A histidine lay near the middle of a helical patch on a sulfurtransferase from Pseudomonadota, with aromatic side chains beside it and acidic ones around it. This patch was the site for a nanobody, which was altered one variant at a time. The structures and every effect on binding described here were computed, and none was measured in a laboratory.

Target sequence: MTAVLYYRNMQHFTMQVNGKEILCDGEGYLLDLDAWSEDYVVAAAEREGLELTDEHWQVIHFIRDFHEKHGVQAPVRDMIKHFRTAWGRDKGNSRYLHRIFPKGGPQKQGNRLAGVRKPKGEH

Starting nanobody: QLQLVESGGGLVQAGGSMRLSCAASGFFTPIAWGWHRQAPGKQRELVAKIGYLRTSYDDSVKGRFTISRDNTKNTVYLQMNSLKVEDTAVYYCAATVMIGGKRTPYWGQGTQVTVSS

The predicted pose of the binder on its target:
Amino acid sequence: MTAVLYYRNMQHFTMQVNGKEILCDGEGYLLDLDAWSEDYVVAAAEREGLELTDEHWQVIHFIRDFHEKHGVQAPVRDMIKHFRTAWGRDKGNSRYLHRIFPKGGPQKQGNRLAGVRKPKGEH
Amino acid sequence: QLQLVESGGGLVQAGGSMRLSCAASGFFTPIAWGWHRQAPGKQRELVAKIGYLRTSYDDSVKGRFTISRDNTKNTVYLQMNSLKVEDTAVYYCAATVMIGGKRTPYWGQGTQVTVSS
Repeated sequence: MTAVLYYRNMQHFTMQVNGKEILCDGEGYLLDLDAWSEDYVVAAAEREGLELTDEHWQVIHFIRDFHEKHGVQAPVRDMIKHFRTAWGRDKGNSRYLHRIFPKGGPQKQGNRLAGVRKPKGEH
Repeated sequence: QLQLVESGGGLVQAGGSMRLSCAASGFFTPIAWGWHRQAPGKQRELVAKIGYLRTSYDDSVKGRFTISRDNTKNTVYLQMNSLKVEDTAVYYCAATVMIGGKRTPYWGQGTQVTVSS
């Protein structure tokens, strides 16, 4: 069963961030990881219709710290473990994280905004 | 908008230990913290910093100082062991918050640490 394994060659697009064009793939992930900035996060959130809050910034910076320390995307269970302590059980759970990141949850929208590669596997 | 309150400084003999604390009050939660120090006649220097997971230290304090944070109390700590006279300085807490999409630093007023021989 080999007929459907392929990478979709999505059209890239650009965003303006501080007068520079920042290149993204068709799913919205930053192509040049070194181009990330908090200004990129603001521009990407505006494009996705997301109003950034203090909680969003906490998750985004947690994801980046996790990636810098471990070399991989933060699993949702590690986010939950961390934010359950910081925010309490009412907010430190998968449902709340998906609610504040409505376009694919923390694992997709959160990683897109944090400038970290999308998770392997599921489509 | 964010107020930082340091505590725990004072006089200690060389070889001793001391723990500094810094609590943040206000609407925003820091994404990162730092401890800086300024010895008499010197420029302020970074001692230690902590993000959510990553820590880093100035070489002069590695192995002796430990930075940690307690997110439930919005507090950062600096545990200082094996203190030396050279560690004598005013220690400043720093916190970084995100306001309007910008990294915004805040500073405490400082606490004196004096290490006697």

Residues are numbered sequentially along each chain, without an antibody scheme. At the start, the nanobody's CDR1 loop met target Asp54, Gln58 and the central histidine, His61. CDR2 lay along the target from Gln58 to Lys69 and reached His82, while CDR3 covered target Glu38 and Trp57.

The first variant had glutamine in place of Ile31 in CDR1 and valine in place of Gly101 in CDR3. Predicted binding was greatly reduced. Ile31 had rested against target His61, while Gly101 had just skirted target Glu38, Asp39, Val42 and Trp57. The variant could not be placed reliably, and either the added polarity or the added bulk may have been responsible.

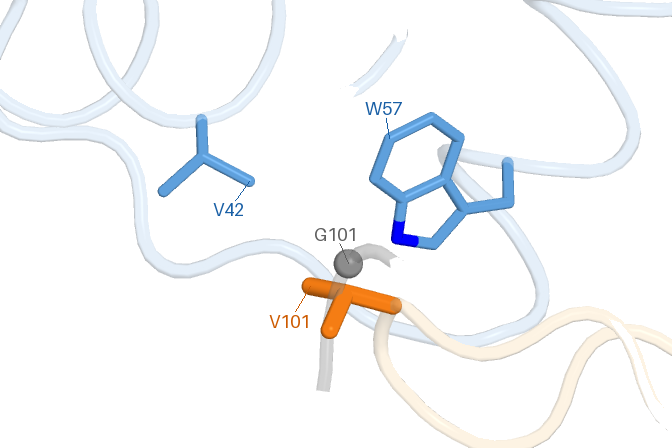
Valine in place of binder Gly101 near target Val42 and Trp57, with the old side chain gray, the new one orange and target residues blue. The close-ups each come from a single predicted structure, whose polar contacts are dashed; the text counts only contacts that most of the models share.

Histidine in place of Met98, in CDR3 of the starting design, sharply reduced predicted binding. Methionine had lain against target Glu38 and Trp57, and no dependable bound arrangement emerged without it. A flexible thioether can mould itself to a tryptophan ring, which a rigid, more polar imidazole probably did less well.

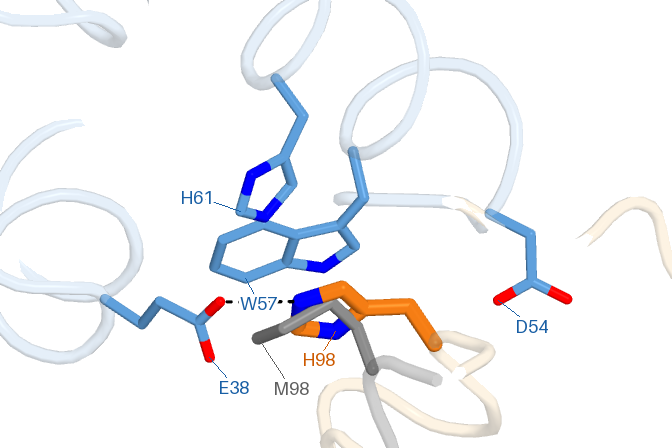
Histidine in place of binder Met98, with target Glu38, Asp54, Trp57 and His61.

With phenylalanine in place of Tyr52 in CDR2, predicted binding improved. The ring still met target Gln58, His61, Phe62 and His82, and the backbone kept its hydrogen bond to target Asp65, although packing against that aspartate ended. Nearby, binder Phe28 settled against target Asp54, and binder Thr29 exchanged a hydrogen bond to Asp54 for one to Gln58. The largely aromatic surroundings may have suited a ring with no hydroxyl to accommodate. This became the best design so far.

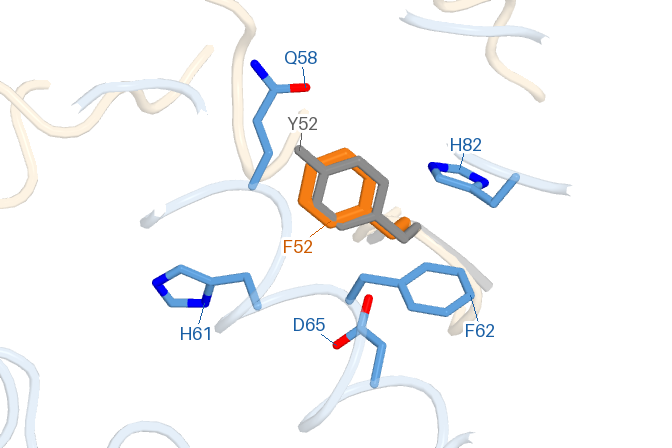
Phenylalanine in place of binder Tyr52, among target Gln58, His61, Phe62, Asp65 and His82.

Proline in place of Leu53, the next residue of CDR2, brought a large reduction in predicted binding. Leucine had contacted target Phe62, Asp65 and Phe66, with a backbone hydrogen bond to Asp65. Proline lacks an amide hydrogen and restricts the backbone, either of which could explain why the model found no convincing complex.

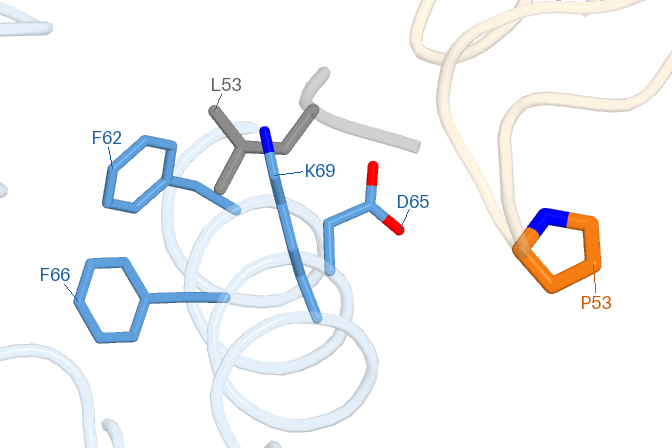
Proline in place of binder Leu53, laid onto the earlier design's pose beside target Phe62, Asp65, Phe66 and Lys69.

A variant with arginine in place of Gly51, also in CDR2, showed greatly reduced predicted binding. Glycine had only grazed target Asp65, and with arginine the nanobody's position became uncertain. An opposite charge nearby is of little use without room for the side chain, and room was probably lacking here.

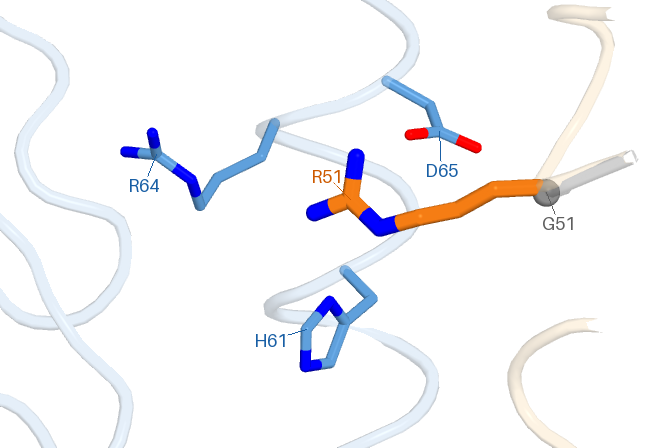
Arginine in place of binder Gly51, overlaid on the earlier pose with target His61, Arg64 and Asp65.

Methionine in place of Phe52, together with glutamine in place of Arg103 in CDR3, reduced predicted binding. Methionine preserved the ring's contacts except that with target His82. Glutamine still lay against target Glu38, but offered a neutral hydrogen bond where arginine had formed a salt bridge. Both losses were plausible causes, and their shares could not be separated.

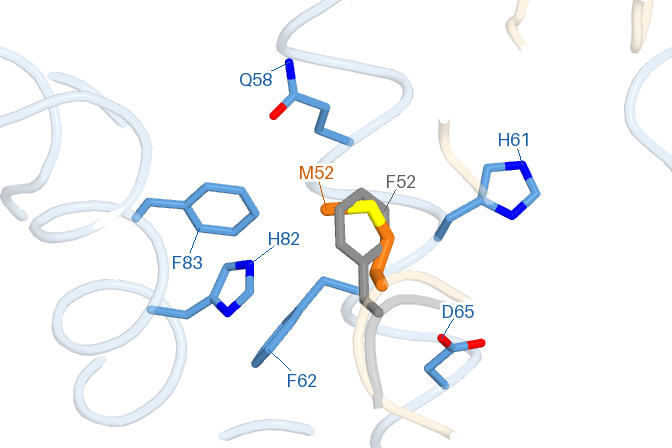
Methionine in place of binder Phe52, with target Gln58, His61, Phe62, Asp65, His82 and Phe83.

When the only substitution was serine in place of binder Arg103, predicted binding was reduced. The short side chain scarcely reached target Glu38, giving up both the salt bridge and the packing. Polarity alone apparently could not replace arginine's length and charge.

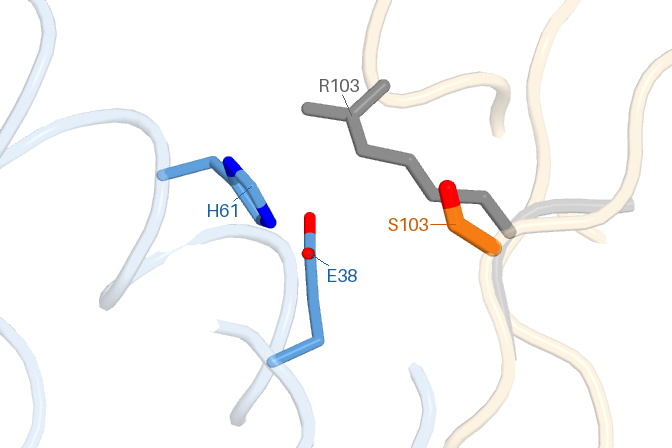
Serine in place of binder Arg103, near target Glu38 and His61.

Alanine in place of the same Arg103 reduced predicted binding as well. It made no lasting contact with the target, and binder Phe28 also lost its contact with target Asp54. Glutamine, serine and alanine all lacked a positive charge, suggesting that the pairing with target Glu38 was useful.

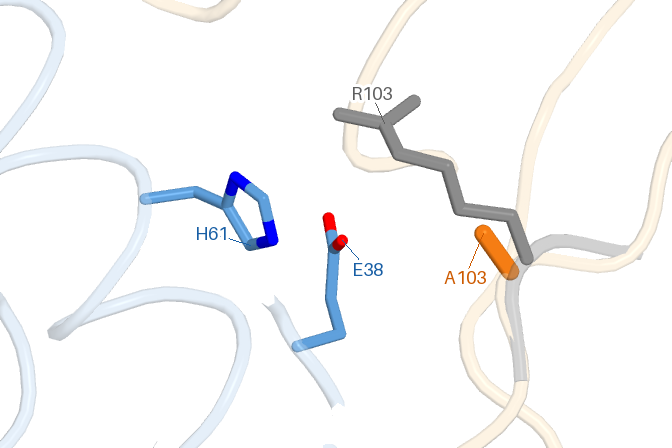
Alanine in place of binder Arg103, near target Glu38 and His61.

The next variant combined serine in place of Ile31 in CDR1 with tryptophan in place of Leu53 in CDR2. Predicted binding was much reduced, and no trustworthy pose remained. Serine may have offered target His61 too little nonpolar surface, or tryptophan may have crowded leucine's former place against target Phe62 and Phe66.

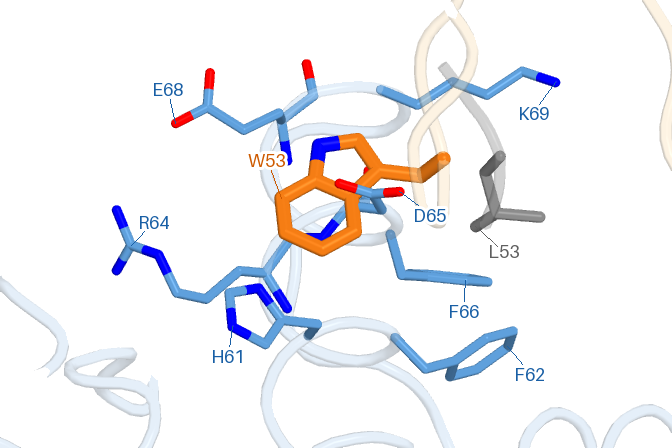
Tryptophan in place of binder Leu53, superimposed on the earlier pose near target residues including Phe62, Asp65, Phe66 and Lys69.

Arginine in place of binder Phe52 greatly reduced predicted binding. Phenylalanine had nestled among target Gln58, His61, Phe62 and His82, whereas this variant had no well-defined position on the target. Drawing a charged group out of water into that cluster was probably costly, even with target Asp65 close by.

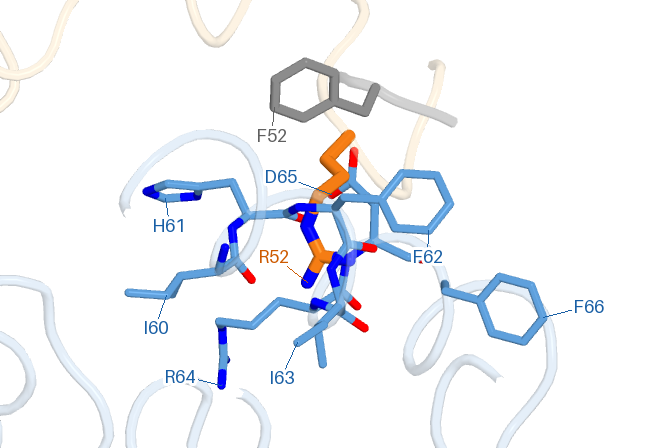
Arginine in place of binder Phe52, laid onto the earlier pose along target Ile60 through Phe66.

Tyrosine in place of Phe27 in CDR1 and isoleucine in place of Leu53 in CDR2 left predicted binding essentially unchanged. Either ring at position 27 only brushed target Asp54. Isoleucine retained leucine's contacts and added one with target Lys69, consistent with a conservative exchange of aliphatic side chains. Neither substitution was carried forward.

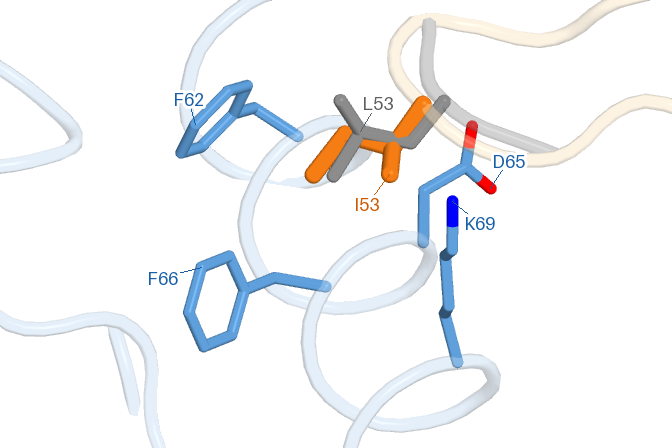
Isoleucine in place of binder Leu53, with target Phe62, Asp65, Phe66 and Lys69.

Asparagine in place of Phe27, paired with tyrosine in place of Arg54 in CDR2, improved predicted binding. Position 27 stayed at the fringe of target Asp54. Binder Arg54, which began with a salt bridge to target Glu68, had by now merely leaned on it, and tyrosine lay against target Asp65 instead. The gain might have come from that new packing or from removing a peripheral hydrophobic ring at position 27. Both substitutions entered the best design so far.

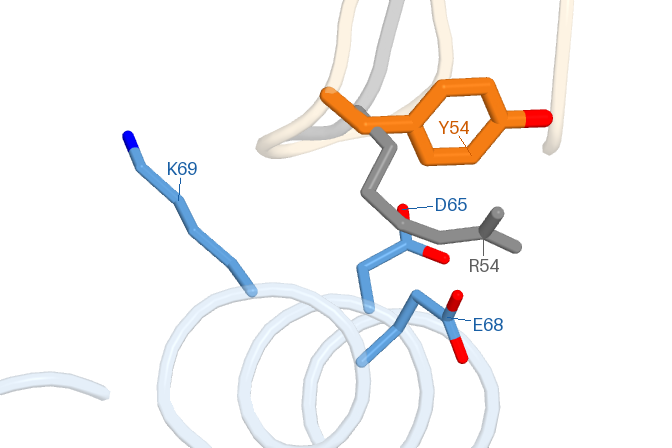
Tyrosine in place of binder Arg54, with target Asp65, Glu68 and Lys69.

With isoleucine in place of Thr29 in CDR1, predicted binding was steeply reduced. Contact with target Gln58 survived, but the hydrogen bond to it disappeared, as did the backbone hydrogen bond to target Asp54. A contact gained between framework Asn71 and target Ala86 did not compensate. Both side chains branch at the beta carbon, so threonine's hydroxyl and smaller size probably mattered.

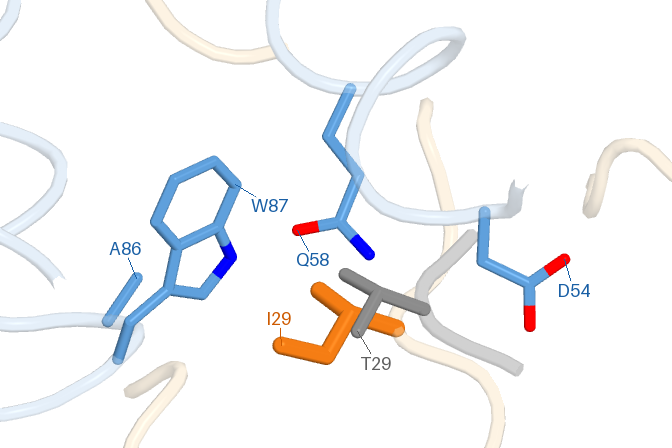
Isoleucine in place of binder Thr29, with target Asp54, Gln58, Ala86 and Trp87.

Valine in place of binder Leu53 improved predicted binding and was kept in the best design so far. It touched target Phe62, Asp65 and Phe66, as leucine had, and also Lys69. However, its backbone hydrogen bond to Asp65 was lost, along with the contact between binder Phe28 and target Asp54. The contacts did not readily explain the gain, since the isoleucine variant had also reached Lys69 without benefit. A more compact side chain may simply have fitted better.

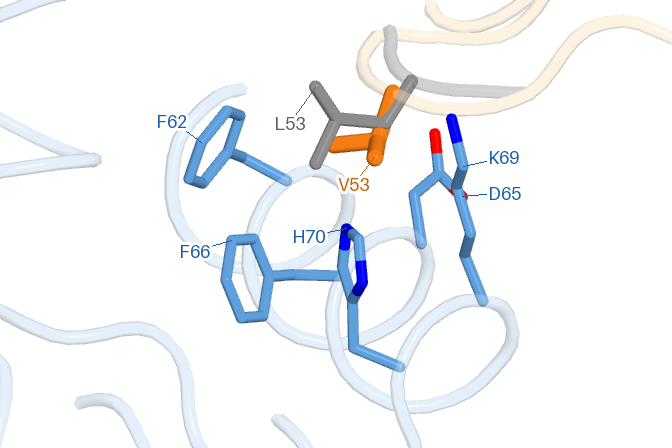
Valine in place of binder Leu53, with target Phe62, Asp65, Phe66, Lys69 and His70.

Histidine in place of binder Phe52 caused a large reduction in predicted binding. Yet it preserved all of phenylalanine's contacts and added a hydrogen bond to target His82, while framework Asn71 came against target Ala86. The contacts alone gave no reason for the decline. Stripping water from the polar imidazole may have cost more than the new bond returned.

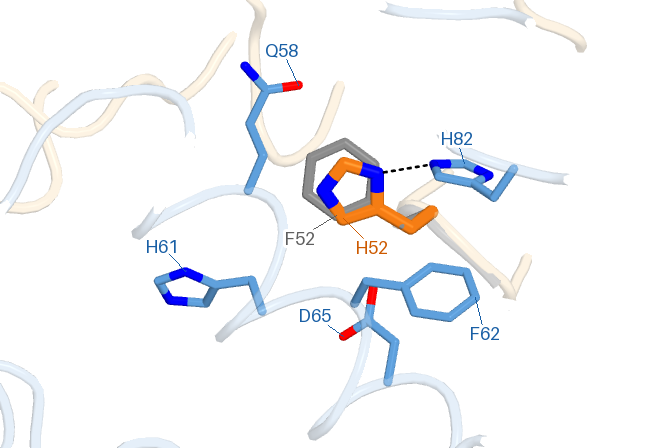
Histidine in place of binder Phe52, among target Gln58, His61, Phe62, Asp65 and His82.

With histidine in place of Ile31 in CDR1, predicted binding was greatly reduced. Isoleucine's contact with target His61 gave way to a complex that could not be modelled with confidence. This isolated substitution agreed with the paired glutamine and serine variants in suggesting a need for a nonpolar side chain here.

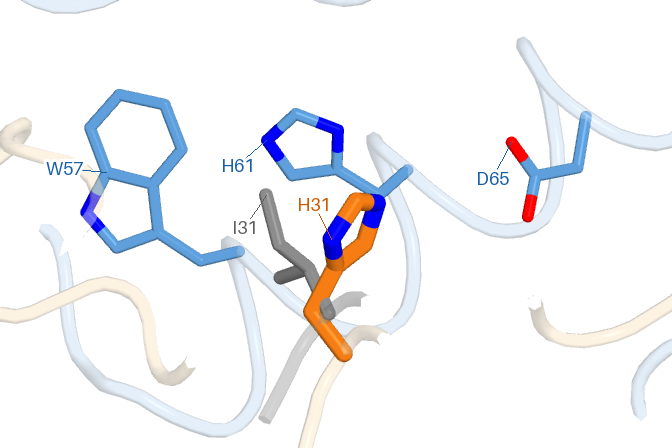
Histidine in place of binder Ile31, with target Trp57, His61 and Asp65.

The best design overall carried asparagine in place of Phe27, phenylalanine in place of Tyr52, valine in place of Leu53 and tyrosine in place of Arg54. Its predicted binding was greatly improved over the start, and its interface was modelled with confidence.

Final nanobody: QLQLVESGGGLVQAGGSMRLSCAASGNFTPIAWGWHRQAPGKQRELVAKIGFVYTSYDDSVKGRFTISRDNTKNTVYLQMNSLKVEDTAVYYCAATVMIGGKRTPYWGQGTQVTVSS

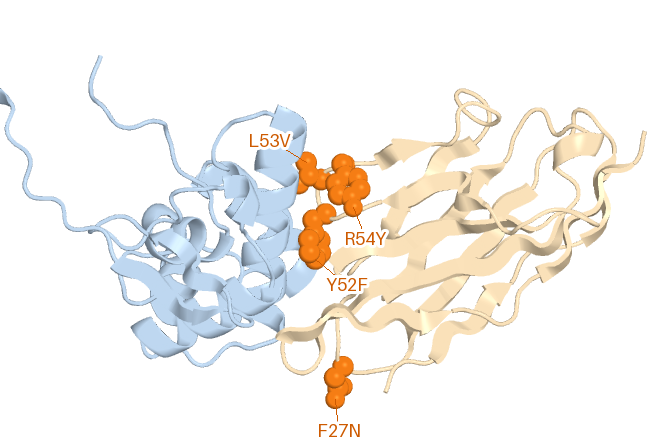
The whole final complex, with the target pale blue, the binder pale orange and side chains that differ from the start as orange spheres.

The predictions favored a binder with a nonpolar center over target His61, Phe62 and Phe66. Binder position 52 did best with phenylalanine, ahead of the more polar tyrosine and far ahead of histidine or arginine. Position 53 suited a compact aliphatic residue, valine most of all, and Ile31 and Met98 supplied hydrophobic cover for target His61 and, in Met98's case, Trp57. Binder Asn27 and Tyr54 were favored as a pair, though never tested separately.

Around that center, the predictions favored polar partners for the target's acidic rim: binder Thr29 hydrogen bonding to target Asp54 and neighboring Gln58, and the long, positive Arg103 pairing with target Glu38. Binder Lys102 also formed a salt bridge with target Asp39 in the final model, but was never varied. They disfavored polar replacements at the central positions, arginine at Gly51, proline at position 53, isoleucine at Thr29 and loss of the charge at position 103.